The target is a bacterial response regulator.

Target sequence: MGTKKILVVDDDPLTCELISKILEINGFETAIVTEHKKVLETTKNEQPDLILMDYHLGTTHGLEILQLVKAKPWGQDIPIIIASGIDRKSVVLDAGADAFLLKPFDWAELVAAVNDLLQE

Starting binder sequence: RREEILREAQRYYIAAYRAKRAEDLKALLEDPLRDIDEIGFEEGERQYKEVFEILIRIIRALYERAAPQ

Modelled complex:
């Protein structure tokens, strides 16, 4: 059984480093994307088992990126968690996100959400 | 031990994101945690030390944005 890989998408590189380290401590492999324009290419190349994505990605919103990923055959089955500092749970779930995390979130809550979505 | 280390680091993460003023962020930087060497990380705890190092960088960056200088 291979190690599960999480793609961490946030335009703040320090936030990416923090979240990636927390996930790695919990046994996951990670890849980081800080530029919204690279999310599709990176998802295709890295084949992550899950995407954790911030709602705000510079001048665009994570919901736009979510729709683009879900439209691809290689991306449509990848679970996507959206994180935001503002409670947008109903909006993001209605748009097709698989889970929502309100920042600042409990790191155990993050790990539990990832495990739930990767459970088969 | 390791679980306690992460809980303490998480306390700083939450406090940094909830901080409303530069003074709140400055207080976090002046906390004993800012002196990572005094925590006394053991061999095999490098990943946990790195979490604290990243948090200090985050808090400092937030403080610099909020502080009038």
């Amino acid at each position: 059984m291979g190690t599960k890989k999480i793609l961490v998408v946030d335009d703040d590189p320090l936030t990416c480093e923090l979240i990636s380290k927390i996930l790695e401590i919990n046994g996951f492999e990670t890849a980081i994307v800080t530029e919204h324009k690279k999310v599709l290419e990176t998802t295709k190349n890295e084949q992550p088992d899950l995407i954790l994505m911030d709602y705000h990605l510079g001048t665009t919103h994570g919901l736009e990126i979510l729709q683009l990923v879900k439209a691809k055959p290689w991306g449509q089955d990848i679970p996507i968690i959206i994180a935001s500092g503002i409670d947008r749970k109903s909006v993001v779930l209605d748009a097709g996100a698989d889970a929502f995390l309100l920042k600042p979130f409990d790191w155990a809550e993050l790990v539990a959400a990832v495990n739930d979505l990767l459970q088969e | 031990r390791r679980e306690e280390i992460l809980r303490e680091a998480q306390r700083y993460y939450i406090a940094a994101y909830r901080a409303k003023r530069a003074e709140d962020l400055k207080a976090l930087l002046e906390d004993p945690l800012r002196d990572i060497d005094e925590i006394g990380f053991e061999e095999g705890e490098r990943q946990y030390k790195e979490v604290f190092e990243i948090l200090i960088r985050i808090i400092r960056a937030l403080y610099e944005r909020a502080a009038p200088q």

All structures and outcomes are computed rather than measured, with each effect drawn from a comparison of predicted interfaces.

## Mutant 1: E50R

E50R leaves the binder about as likely to bind, by the model, as the starting design, which remains the current lead. Glu50, on binder helix 3, forms a salt bridge with target Lys21. Arginine still lies against Lys21 but pairs with target Glu17, while binder Gln47 gains a hydrogen bond to Lys21. Having both charges nearby on the target may make the reversal tolerable.

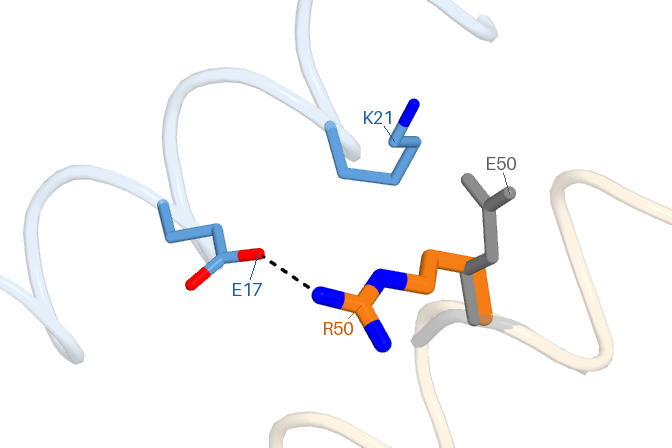
E50R beside target Glu17 and Lys21, with the old side chain in gray, the new one in orange and target residues in blue. These views use one predicted model apiece and draw its polar contacts as dashes; the text goes by what most predictions agree on, which may be fewer bonds.

## Mutant 2: E50Q

With E50Q, predicted binding is essentially unchanged, and the change is not kept. Glutamine stays against target Lys21 and replaces the salt bridge with a hydrogen bond, suggesting that a neutral polar partner serves this lysine about as well.

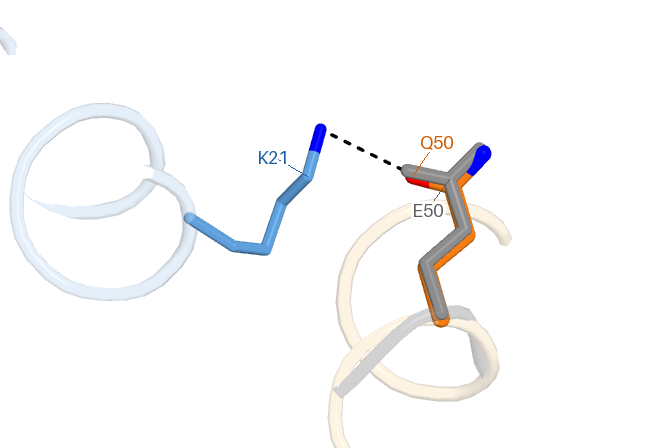
E50Q with target Lys21.

## Mutant 3: A9E+Y48N+R57Q

A9E+Y48N+R57Q is a far poorer predicted binder. In the current lead, Ala9 on helix 1 rests against target Trp107. On helix 3, Tyr48 meets target Ile25, and Arg57 touches target Leu14 and pairs with target Glu17. The mutant cannot be placed reliably, so its contacts are unknown. A charge beside tryptophan or a small polar group beside isoleucine could be costly, but no single change can be blamed.

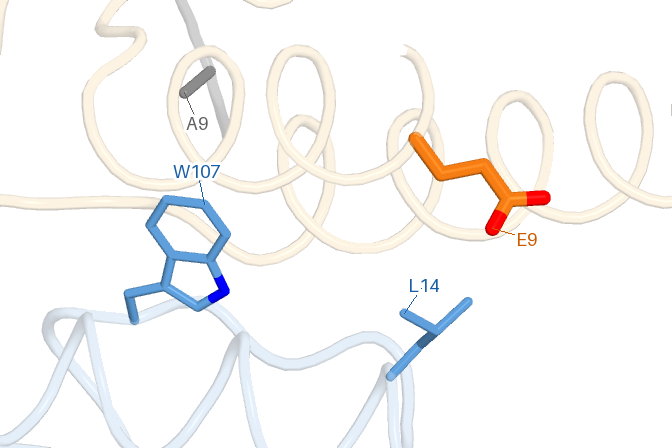
A9E, overlaid on the earlier design's pose, with target Leu14 and Trp107.

## Mutant 4: Q47D

Q47D makes no appreciable difference to predicted binding, so the starting design stays. Like Gln47 on binder helix 3, the aspartate contacts target Lys21 and Ile25, and it adds a salt bridge to the lysine. The cost of taking water away from the charges may offset that gain.

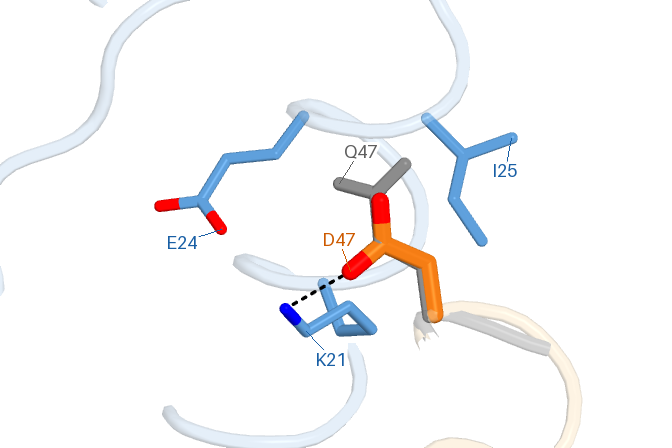
Q47D with target Lys21, Glu24 and Ile25.

## Mutant 5: E42K

E42K is more likely to bind, by the model, and becomes the current lead. Position 42 lies in a binder loop, where neither glutamate nor lysine makes lasting contact with the target. The change makes the binder's net charge more positive, but the contacts do not explain the gain.

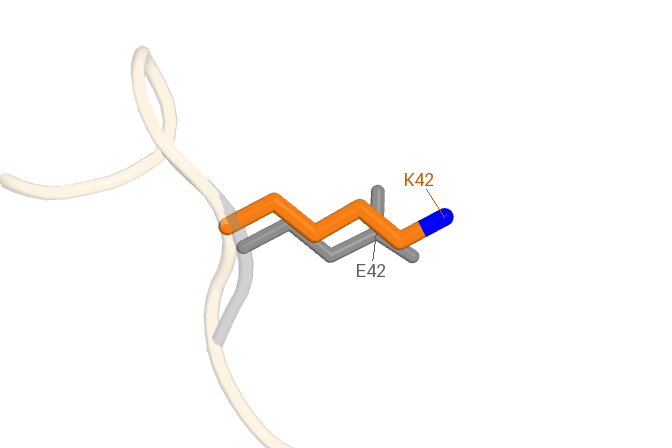
E42K, with no target residue near enough to be drawn.

## Mutant 6: Q10F+Q47K+I54L

Adding Q10F+Q47K+I54L to the current lead gives a poorer predicted binder. On binder helix 1, Phe10 keeps contact with target Asp106 and Trp107 and reaches Phe105, but cannot make glutamine's hydrogen bond to the Trp107 backbone. On helix 3, Lys47 retains target Ile25 and Leu54 retains target Glu17 and Leu18, yet both lose target Lys21. Any of these losses could contribute, as could repulsion between the lysines.

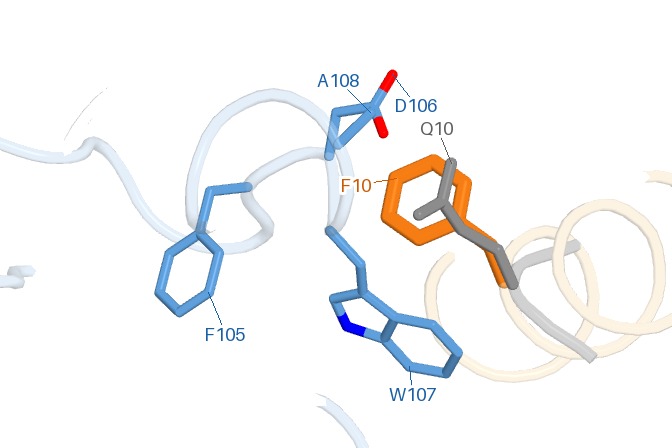
Q10F with target Phe105, Asp106, Trp107 and Ala108.

## Mutant 7: Y17K

The Y17K mutant is neither a better nor a poorer predicted binder and is set aside. Tyr17, on binder helix 1, leans on target Lys103 and Pro104, whereas lysine finds no consistent partner. The ring's contact with this target loop therefore seems dispensable.

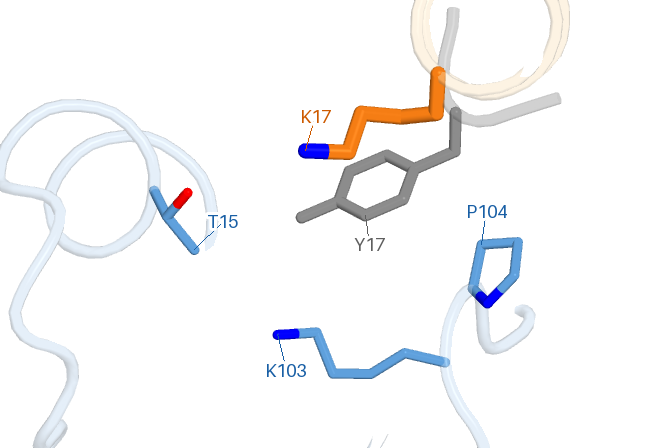
Y17K with target Thr15, Lys103 and Pro104.

## Mutant 8: I14T+Q47L+I54V

I14T+Q47L+I54V yields a better predicted binder, and these changes join E42K in the current lead. On binder helix 1, Thr14 only grazes target Pro104, against which isoleucine had packed. On helix 3, Leu47 keeps target Ile25 and exchanges Lys21 for Glu24, while the smaller Val54 preserves the contacts with target Glu17, Leu18 and Lys21.

Elsewhere, binder Gln10 gains a hydrogen bond to the backbone of target Phe105, and binder Val51 loses touch with target Lys21. Leucine plausibly suits the nonpolar Ile25, and the smaller side chains may let the helices settle differently, but the credit belongs to the set as a whole.

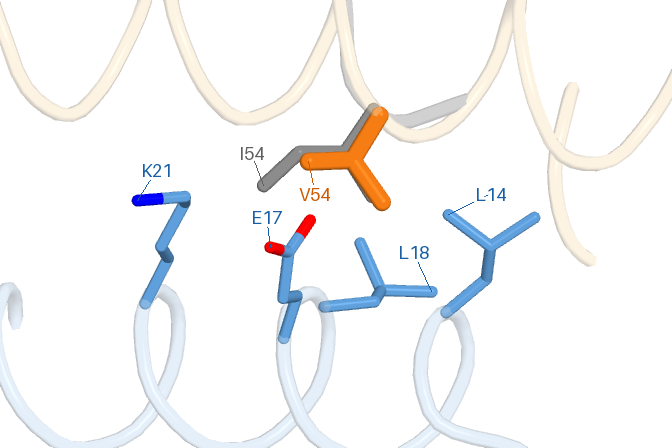
I54V with target Leu14, Glu17, Leu18 and Lys21.

## Mutant 9: R57I

By the model, R57I is far less likely to bind. Arg57, on binder helix 3, lies along target Leu14 and forms a salt bridge with target Glu17; with isoleucine, no dependable binding arrangement emerges. This mutant alone cannot distinguish the loss of the salt bridge from a poor fit of the branched replacement.

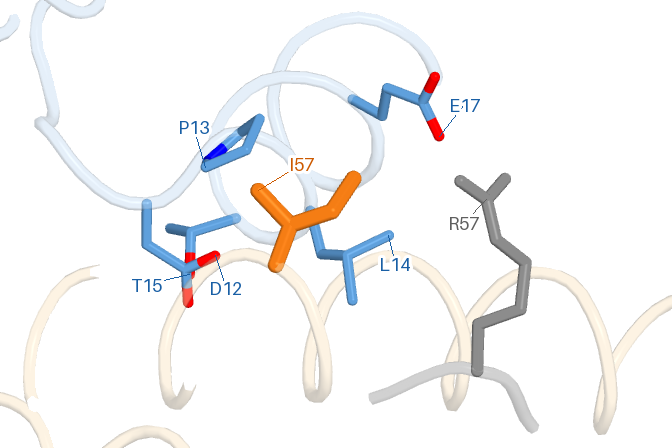
R57I, overlaid on the earlier design's pose, with target residues including Leu14 and Glu17.

## Mutant 10: E50Q

E50Q, now made in the current lead, again leaves predicted binding about level and is not retained. As before, a hydrogen bond replaces the salt bridge to target Lys21 and the packing persists, so binder position 50 appears not to need its charge.

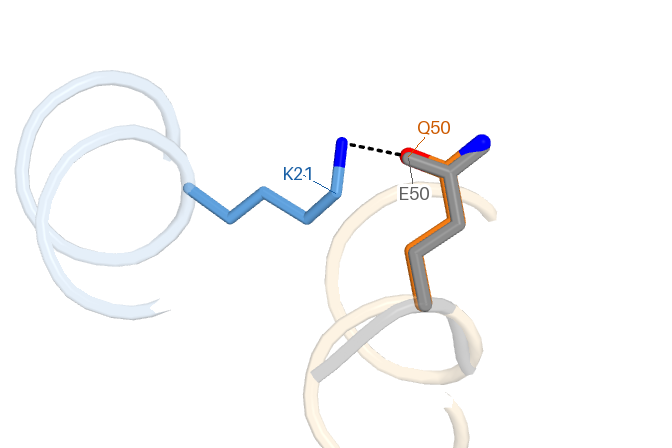
E50Q beside target Lys21.

## Mutant 11: A61K

A61K is about as good a predicted binder as the current lead, which stands. Ala61, on binder helix 3, scarcely reaches target Leu14, whereas lysine lies against it and forms a salt bridge with target Asp12. These added contacts may only just repay the cost of ordering a flexible side chain.

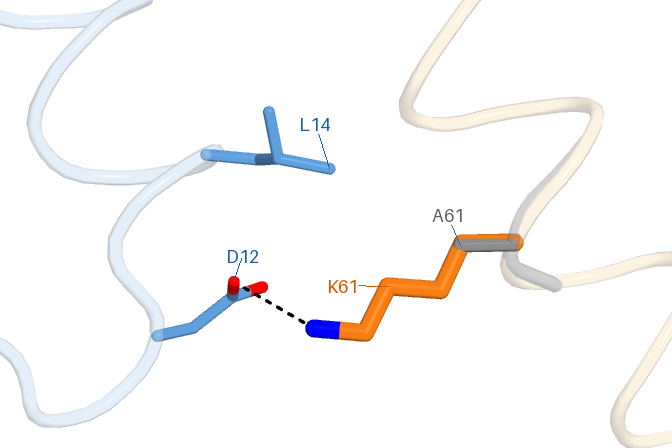
A61K with target Asp12 and Leu14.

## Mutant 12: Y48V

Y48V produces a much poorer predicted binder. The ring of binder Tyr48 rests on target Ile25, which valine only brushes. A new hydrogen bond from binder Arg2 to the Ile25 backbone does not make up the difference. Valine probably lacks the reach needed here, and its branching near the backbone is also less suited to a helix.

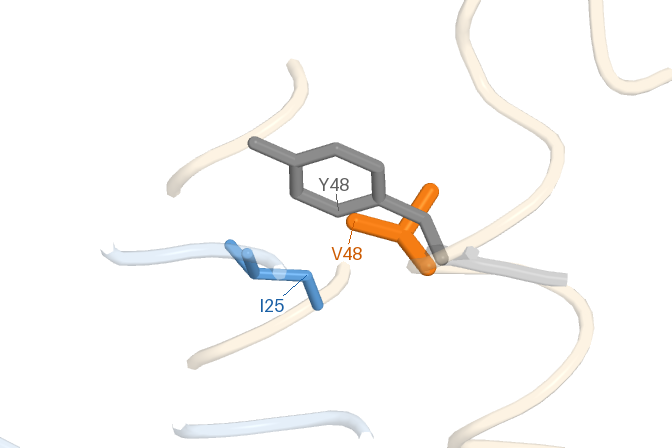
Y48V with target Ile25.

## Mutant 13: A9G+Y48H+K49R

Together, A9G+Y48H+K49R leave the modelled likelihood of binding much the same and are not carried forward. Binder Gly9 gives up most of alanine's contact with target Trp107, His48 maintains the packing on target Ile25, and position 49 on helix 3 stays out of the interface. Binder Tyr13 also gains contact with target Phe105. The contrast with Y48V suggests that another ring can stand in for tyrosine, although compensation among the changes is possible.

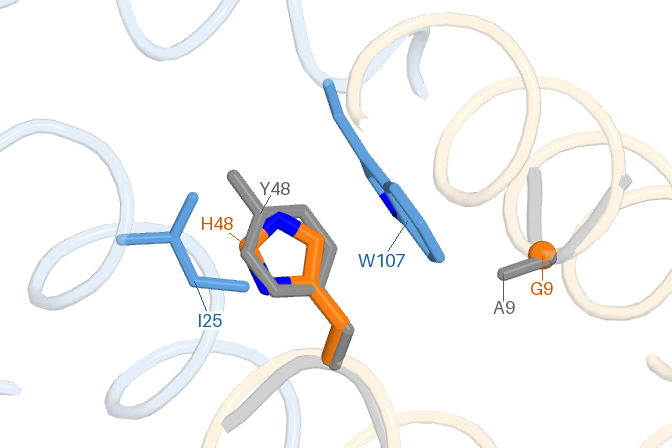
Y48H and A9G with target Ile25 and Trp107.

## Mutant 14: R57A

R57A is, by the model, about as likely to bind as the current lead and does not replace it. Alanine keeps contact with target Leu14 but loses the salt bridge to target Glu17. That bridge thus appears dispensable, and the large penalty for R57I more probably reflects isoleucine's bulk close to the helix backbone.

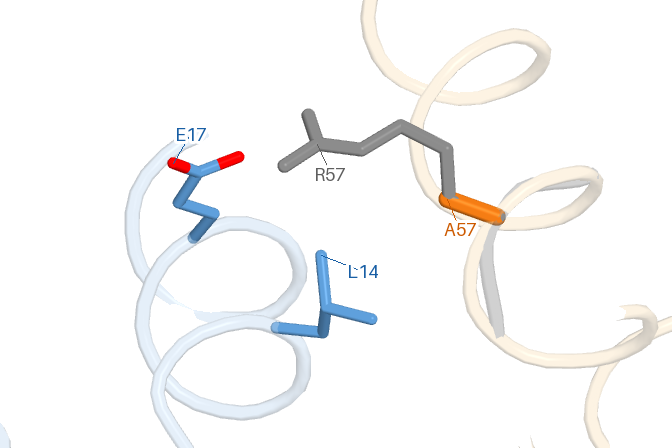
R57A with target Leu14 and Glu17.

## Mutant 15: K26R+D31S+Y63I

The combination K26R+D31S+Y63I is a poorer predicted binder. Binder positions 26 and 31 on helix 2 and 63 on helix 3 have no persistent target contact before or after, yet binder Arg18 loses its contact with target Pro104. An indirect shift in the helices is conceivable, but the contacts do not identify a cause.

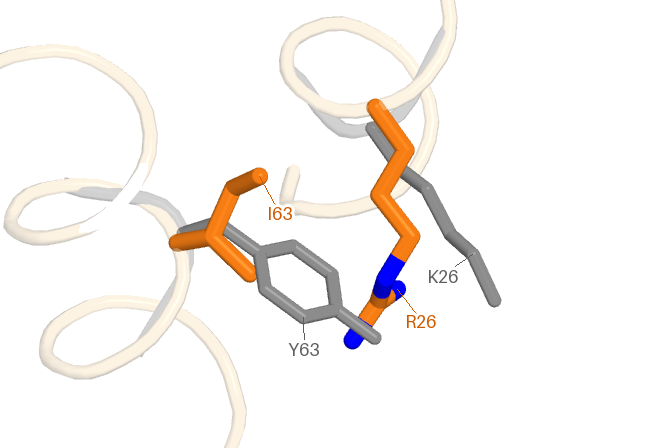
K26R and Y63I, with no target residue close enough to show.

## Mutant 16: Q10A+Y17D+I58M

With Q10A+Y17D+I58M, the design is much less likely to bind, by the model. In the current lead, Gln10 hydrogen-bonds to the backbone of target Phe105 and Trp107, Tyr17 meets target Pro104, and Ile58 on helix 3 sits against target Leu14 and Leu18. The mutant's position on the target is too uncertain to read. Alanine cannot supply those hydrogen bonds, aspartate brings a charge toward proline, and methionine alters the nonpolar fit, but their effects cannot be separated.

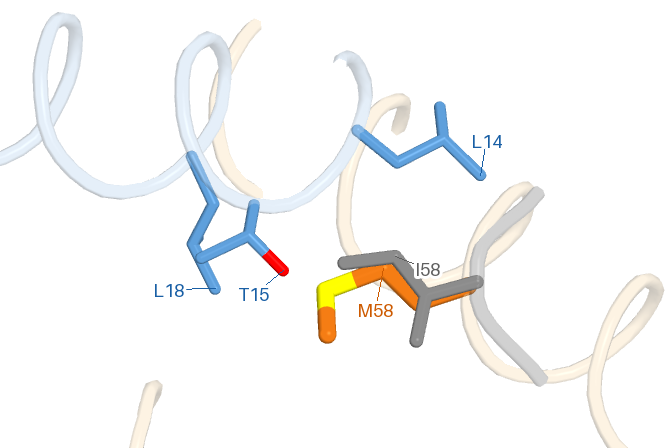
I58M with target Leu14, Thr15 and Leu18.

## Mutant 17: A9G+D31S+V54I

A9G+D31S+V54I gives a poorer predicted binder than the current lead. Binder Gly9 again has little contact with target Trp107, and Ser31 remains outside the interface. Ile54 meets target Glu17, Leu18 and Lys21 as valine does, while binder Leu47 shifts from target Glu24 to Lys21. The result is compatible with a preference for valine at 54, though glycine may also destabilize helix 1.

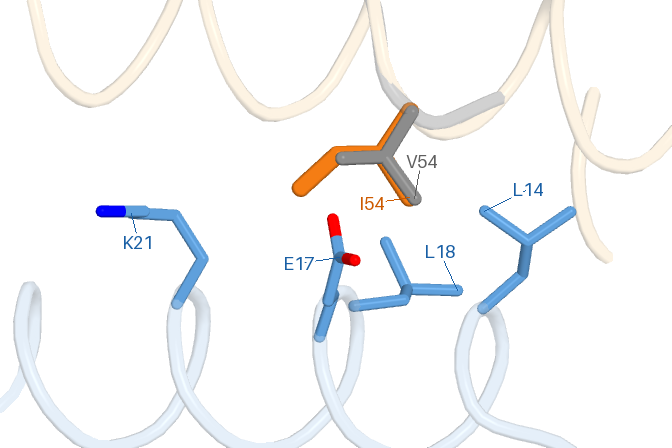
V54I with target Leu14, Glu17, Leu18 and Lys21.

## Mutant 18: Y48F+E50D+V51A

The model finds Y48F+E50D+V51A far less likely to bind. On binder helix 3, Phe48 preserves contact with target Ile25, and Asp50 keeps the salt bridge to target Lys21. Val51 had nestled against target Ile22 and Trp107, whereas alanine only skims Leu18, Lys21 and Ile22. Binder Arg18 also loses target Pro104, and binder Val54 loses target Lys21. An underfilled hydrophobic site at 51 is a plausible cause, though that change is not tested alone.

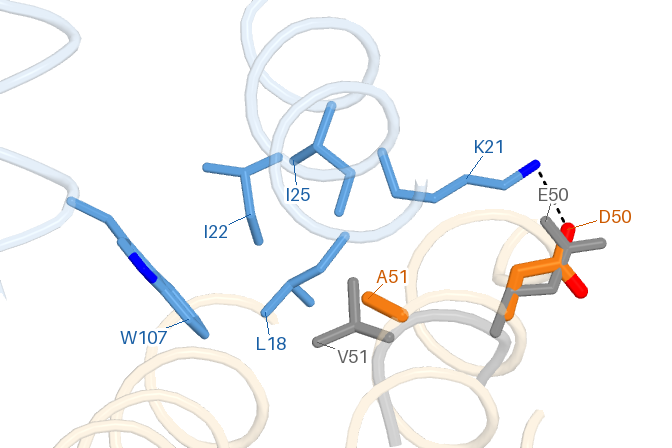
V51A and E50D with target Leu18, Lys21, Ile22, Ile25 and Trp107.

## Mutant 19: Q10F+V51E+I58K

Q10F+V51E+I58K is a much poorer predicted binder, for which no trustworthy complex is obtained. Phenylalanine removes the amide with which binder Gln10 bonds to the target backbone. Charges replace binder Val51, which faced target Ile22 and Trp107, and Ile58, which faced target Leu14 and Leu18. Burying charges against such nonpolar surfaces is generally costly and may contribute here.

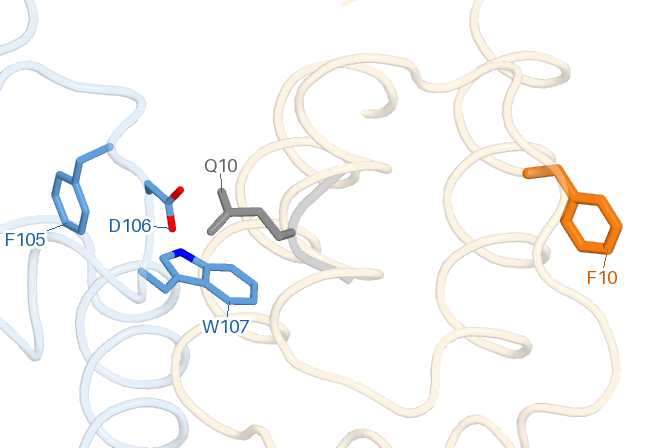
Q10F, overlaid on the earlier design's pose, with target Phe105, Asp106 and Trp107.

## The final design and the target's preferences

The best design is mutant 8, which carries I14T+E42K+Q47L+I54V. It is a far better predicted binder than the starting design, and its interface is modelled with confidence.

Final binder sequence: RREEILREAQRYYTAAYRAKRAEDLKALLEDPLRDIDEIGFKEGERLYKEVFEVLIRIIRALYERAAPQ

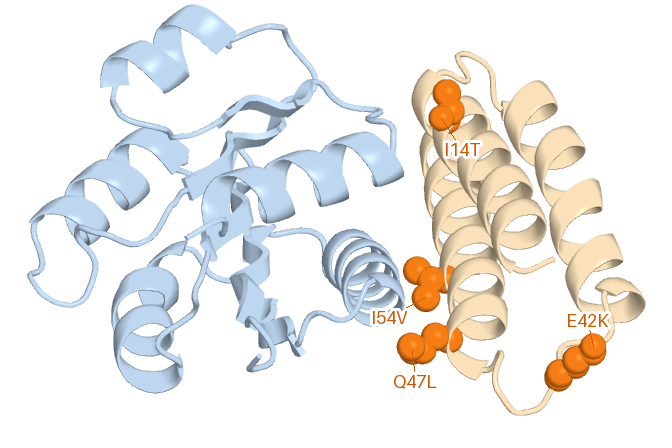
The final complex, with the target in pale blue, the binder in pale orange and side chains that differ from the start as orange spheres.

The predictions favor a binder that covers the target's nonpolar patch of Leu14, Leu18, Ile22, Ile25 and Trp107. Binder helix 3 does this with aliphatic side chains at 47, 51, 54, 55 and 58 and a ring at 48. Helix 1 adds Leu6, Ala9 and Tyr13, while its Gln10 offers an amide to the backbone of target Phe105 and Trp107. Support for most of these positions comes from contacts or combined changes, whereas lysine at binder position 42 helps on its own, despite making no steady contact.

Salt bridges from binder positions 47, 50, 57 and 61 appear to add little, and Tyr17 is replaceable. The predictions clearly disfavor valine at 48 and isoleucine at 57. More tentatively, they argue against removing the Gln10 amide, shrinking Val51, or placing charges at 9, 51 or 58, where the binder faces the target's hydrophobic surface.